# Designing a nanobody against a protein adenylyltransferase

The target is a protein adenylyltransferase: MIYTIEEIKRIAIPIVSEYGIARLGIFGSYARGEANEGSDLDFIMDTDGLIGMIQYCAIIRRLEEEFGCHVDIITTGCSDREFLSRIQNEEVLIYER

The starting nanobody, numbered sequentially like the target, is: QVQLVESGGGLVQAGDSLTLSCAASGRTDIIKAMGWFRQHPGKEREFVASISLIIDRTYYADSVKGRFTISRDDVKNMVYLQMNSLKPEDTAVYYCAAGLRARISPDEDHYDYWGQGTQVTVSS

All structures and outcomes here are a model's predictions, unverified by measurement.

## 1. Does I55→T in the binder help or hurt?

It is predicted to hurt badly compared with the starting design, our first reference. In CDR2, I55 rests against the target's Y3, E7 and I11. With the smaller, polar threonine, no convincing complex forms, suggesting that this patch needs hydrophobic bulk.

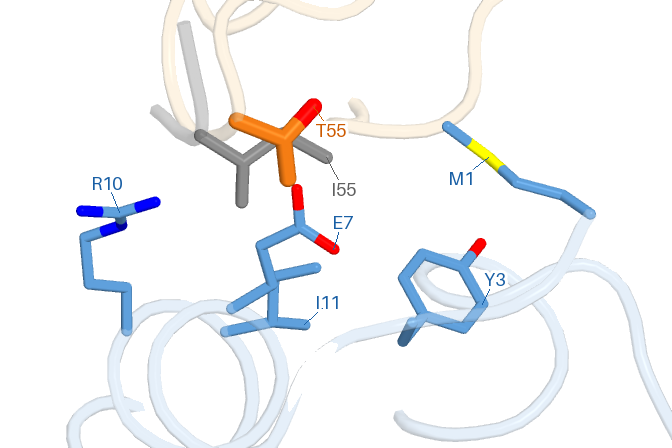
I55→T beside target M1, Y3, E7, R10 and I11, with the old side chain gray, the new one orange and target residues blue. Each close-up shows one of several predicted models, with close polar atoms joined by dashes; the text goes by what most predictions agree on, which may be fewer bonds.

## 2. How does a design with I104→R, D107→R and D109→S stack up against the reference?

Far behind it in predicted binding. Of these CDR3 residues, only I104 steadily touches the target, at M1. The variant has no reliable placement. Arginine may suit methionine poorly, or the charge shift may disturb the loop.

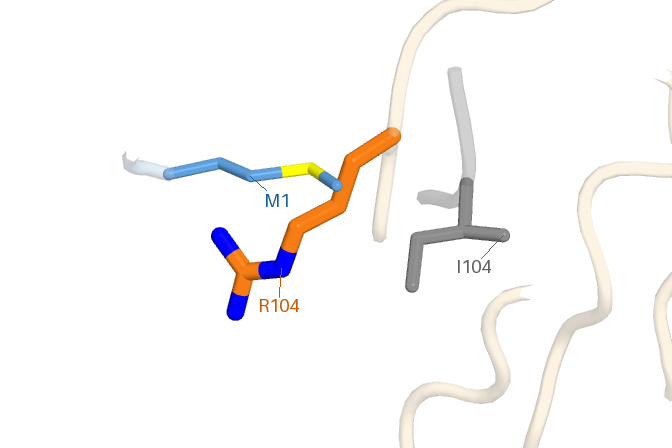
I104→R beside target M1.

## 3. What's the likely effect of I54→V?

Likely no real change in binding, so the reference stays. This CDR2 isoleucine leans against the target's R10, while valine meets both R10 and I11. Either branched hydrophobic side chain seems adequate.

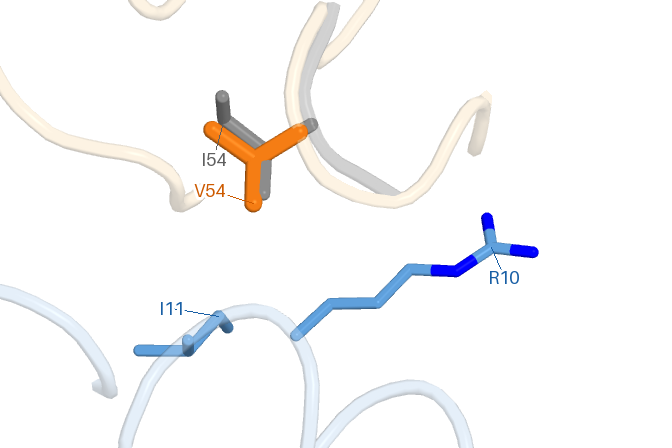
I54→V beside target R10 and I11.

## 4. What happens to binding when the binder carries I55→L?

Binding probably deteriorates, and isoleucine stays. Leucine still reaches the target's Y3, E7 and I11, so the contacts don't explain the loss. Given the threonine result, the site may need both isoleucine's hydrophobicity and its shape.

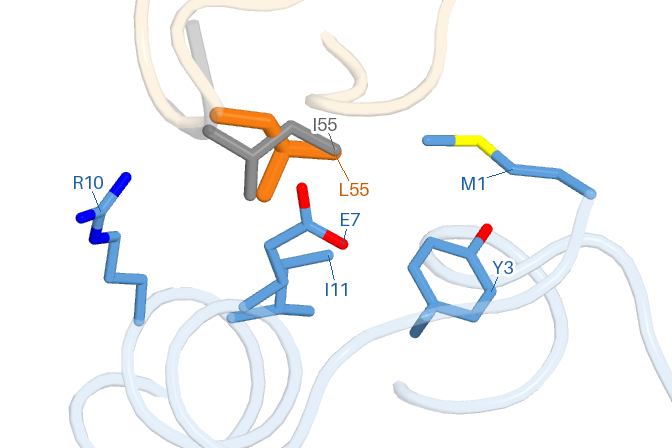
I55→L beside target M1, Y3, E7, R10 and I11.

## 5. Does R101→Y help or hurt?

It helps in the model, and this design becomes the reference. Like arginine, tyrosine at this CDR3 position lies against the target's helical E65 and E66. The binder's R103 also gains a backbone-to-backbone hydrogen bond with E66. A rigid ring may seat the loop better than a flexible chain does.

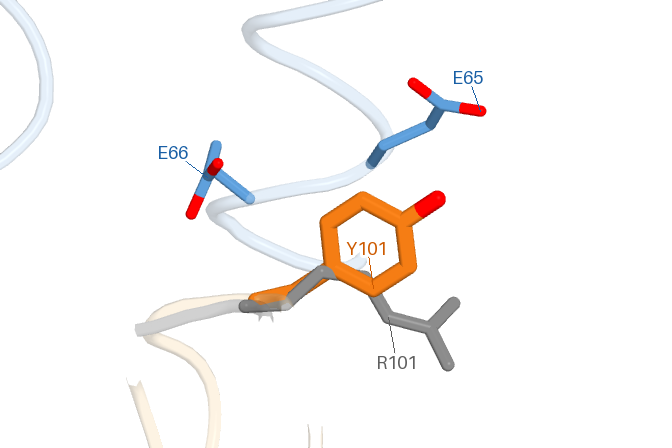
R101→Y beside target E65 and E66.

## 6. How does the H110→F design compare with the reference?

It comes out ahead in predicted binding and takes over as the reference. Neither side chain at this CDR3 position steadily touches the target, but the binder's Y101 gains a hydrogen bond to target E65. Phenylalanine may act indirectly by supporting the loop.

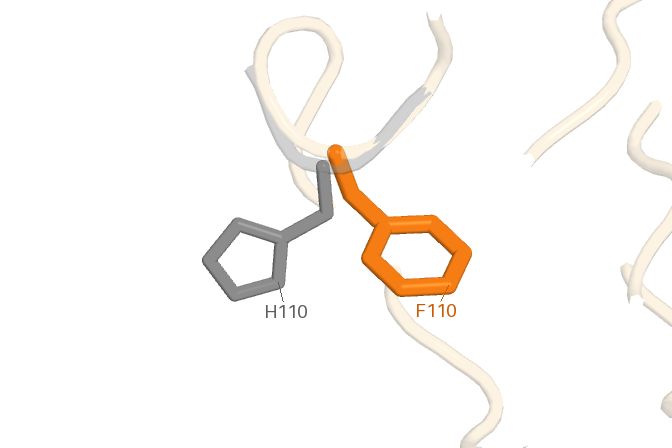
H110→F, with no target residue close enough to show.

## 7. What's the likely effect of L100→K?

Likely a loss in binding, so leucine stays. Both side chains only graze the target's E66, and the hydrogen bond from binder Y101 to target E65 disappears. Lysine might seem suited to nearby glutamates, but leucine may matter more for shaping CDR3.

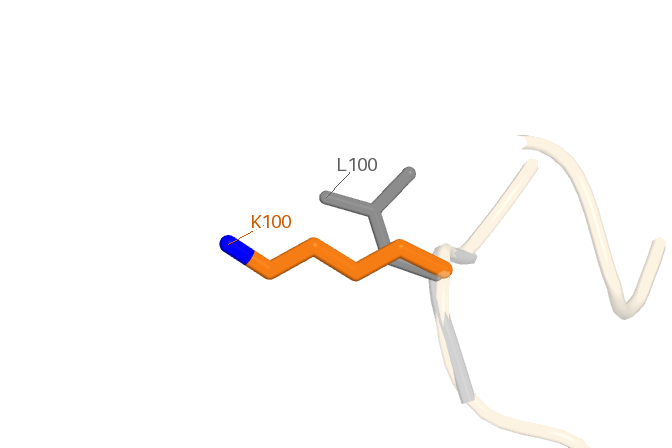
L100→K, with no target residue near enough to draw.

## 8. What happens when the binder carries A33→S, I54→V and I104→L?

Binding probably improves, and all three replacements enter the reference. Position 33 in CDR1 makes no steady target contact either way. V54 touches the target's I11 as well as R10, and L104 keeps isoleucine's contact with M1. I54→V made little difference alone earlier, and no single replacement can be credited here.

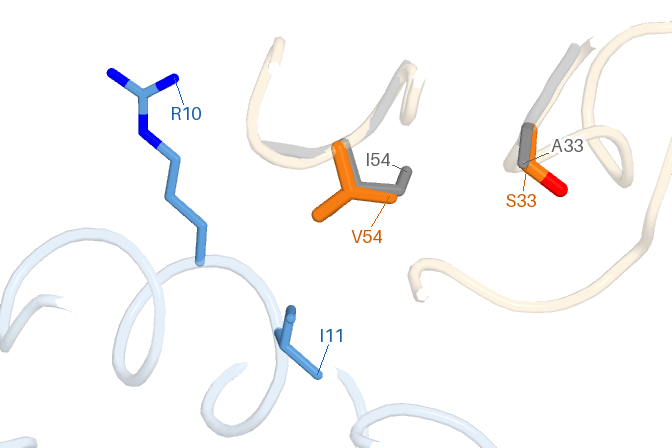
I54→V and A33→S, shown with target R10 and I11.

## 9. Does Y101→R help or hurt?

It is predicted to hurt, so tyrosine stays. Arginine keeps the contacts with target E65 and E66 and adds a salt bridge to E65, while binder R103 picks up packing against E66. Those gains don't explain the loss, but the result agrees with design 5: the ring seems to suit this surface better than a complementary charge.

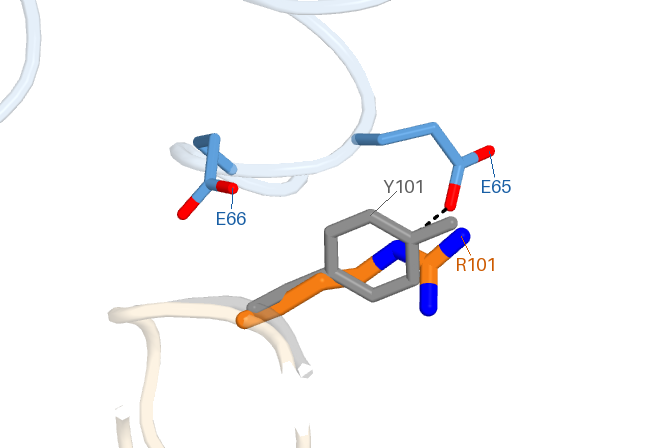
Y101→R beside target E65 and E66.

## 10. How does a design with Y101→G, R103→L and L104→D stack up?

Far behind the reference in predicted binding, with no dependable complex. Glycine removes the ring covering the target's E65 and E66, and aspartate puts a charge beside hydrophobic M1. Leucine displaces R103, which hydrogen-bonds to the backbone of target E65 and E66 and lies against F67 and G68. Any of these could contribute.

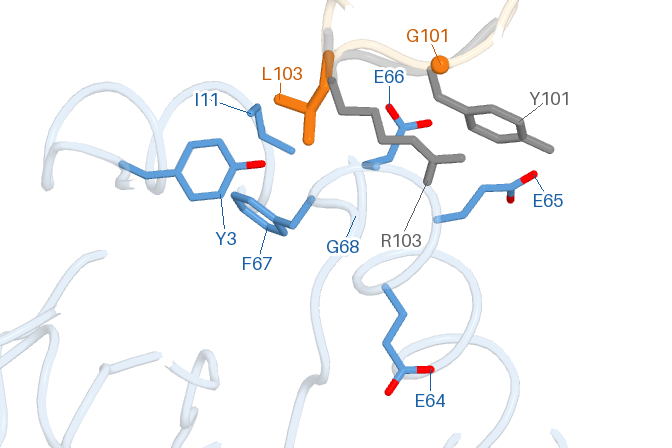
R103→L and Y101→G, shown with target Y3, I11, E64, E65, E66, F67 and G68.

## 11. What's the likely effect of I55→L, R57→P and R103→S?

Likely a large loss, and the model cannot place the binder with confidence. In CDR2, R57 touches the target's M1, hydrogen-bonds to the I2 backbone and forms a salt bridge with E7. Proline lacks that reach and charge. Serine likewise lacks R103's length, and I55→L was already unfavorable alone.

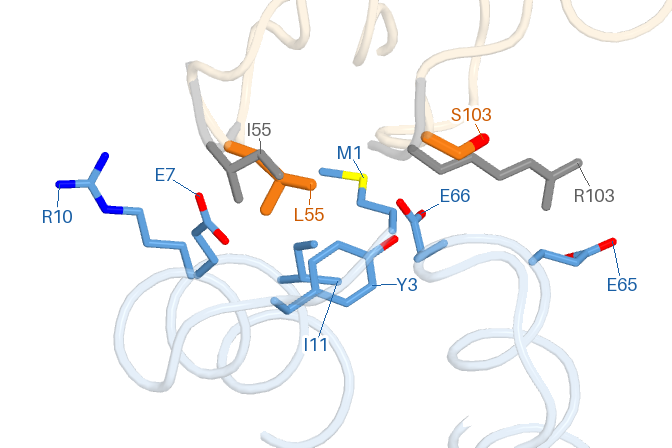
I55→L and R103→S, laid onto the reference pose with target M1, Y3, E7, R10, I11, E65 and E66.

## 12. What happens to binding with L104→F?

It probably stays level, and leucine is retained. Phenylalanine only brushes the target's M1, which the binder's Y59 now contacts. Binder R103 trades packing against target G68 for E66. These shifts may roughly cancel.

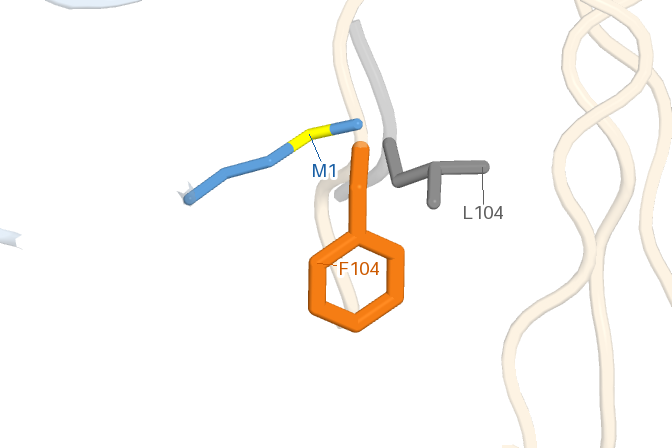
L104→F beside target M1.

## 13. Do I55→Y, Y101→F and A102→G help or hurt?

Together they are predicted to hurt badly, leaving no credible binding arrangement. Tyrosine may crowd I55's site, while phenylalanine drops Y101's hydroxyl. In CDR3, A102 touches the target's I11 and hydrogen-bonds through its backbone to E66. Glycine loses the methyl group and may loosen the loop. The effects cannot be separated.

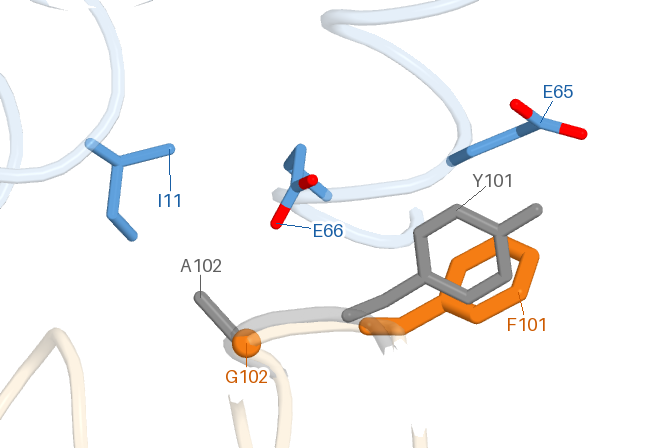
Y101→F and A102→G, laid onto the reference pose with target I11, E65 and E66.

## 14. How does a design with K32→S, I55→P and L104→D compare?

It falls far behind the reference in predicted binding, and its placement is uncertain. In CDR1, K32 rests against the target's E66 and forms a salt bridge that serine cannot supply. Proline may distort CDR2, and aspartate seems a poor partner for target M1. The blame could be shared.

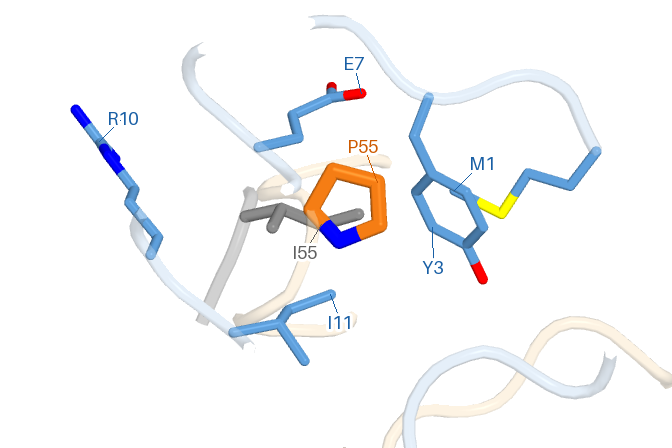
I55→P, laid onto the reference pose with target M1, Y3, E7, R10 and I11.

## 15. What's the likely effect of L100→D?

Likely a large loss in binding. Aspartate, like leucine, scarcely reaches the target's E66, so direct contacts explain little. Both charges have now fared poorly here, suggesting a structural role for leucine. Repulsion from the target's glutamates may add to aspartate's cost.

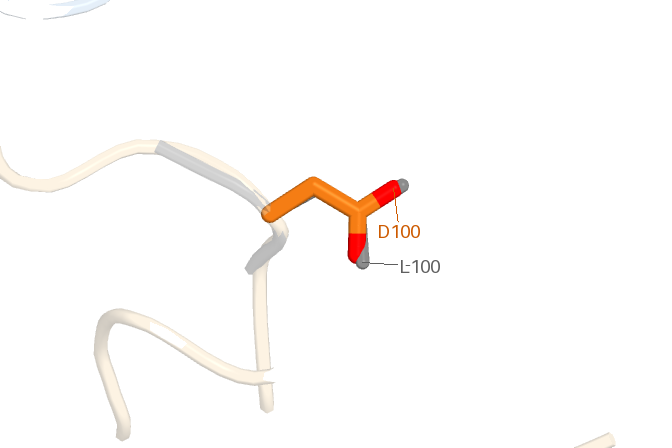
L100→D, with no target residue close enough to appear.

## 16. What happens when the binder carries K32→F, I55→V and R103→T?

Binding probably deteriorates sharply, and no trustworthy complex emerges. Phenylalanine cannot form K32's salt bridge with target E66, valine offers the target's Y3, E7 and I11 less bulk, and threonine lacks R103's reach. Their individual costs are unknown.

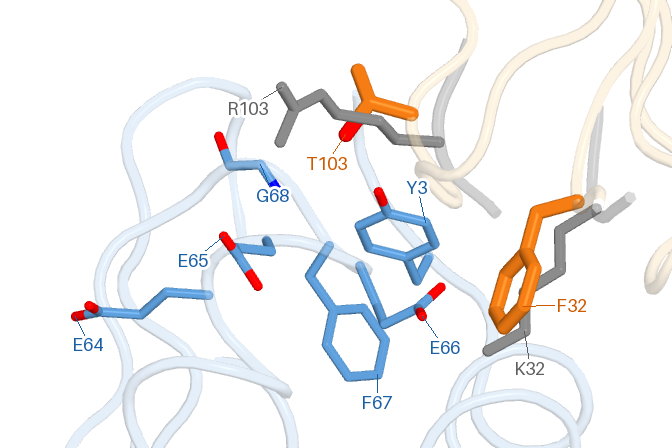
R103→T and K32→F, laid onto the reference pose with target Y3, E64, E65, E66, F67 and G68.

## What this target wants from a binder

Design 8 is the best overall, with a confidently modelled interface and far better predicted binding than the start. It carries A33→S, I54→V, R101→Y, I104→L and H110→F.

Its sequence is: QVQLVESGGGLVQAGDSLTLSCAASGRTDIIKSMGWFRQHPGKEREFVASISLVIDRTYYADSVKGRFTISRDDVKNMVYLQMNSLKPEDTAVYYCAAGLYARLSPDEDFYDYWGQGTQVTVSS

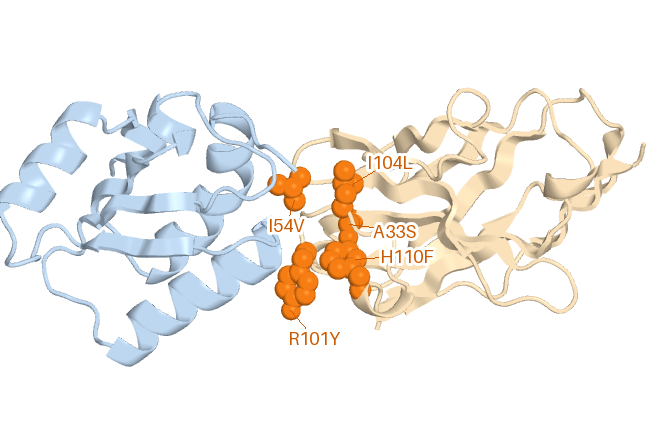
The final complex, with the target pale blue, the binder pale orange and side chains that differ from the start as orange spheres.

Against the target's N-terminal loop and helix, the predictions favor isoleucine at binder position 55, valine or isoleucine at 54, and a hydrophobic residue at 104 beside target M1. Around target E65 and E66, they favor tyrosine over arginine at binder position 101. Away from close contact, they prefer leucine at 100 and phenylalanine at 110.

The binder's K32 and R57 supply salt bridges to target E66 and E7, respectively, while A102 and R103 hydrogen-bond along the target's E65–E66 stretch. These look worth keeping, although they were only replaced in combinations.

The predictions argue against replacing I55, even conservatively, putting either charge at 100, or changing several of these anchoring residues at once.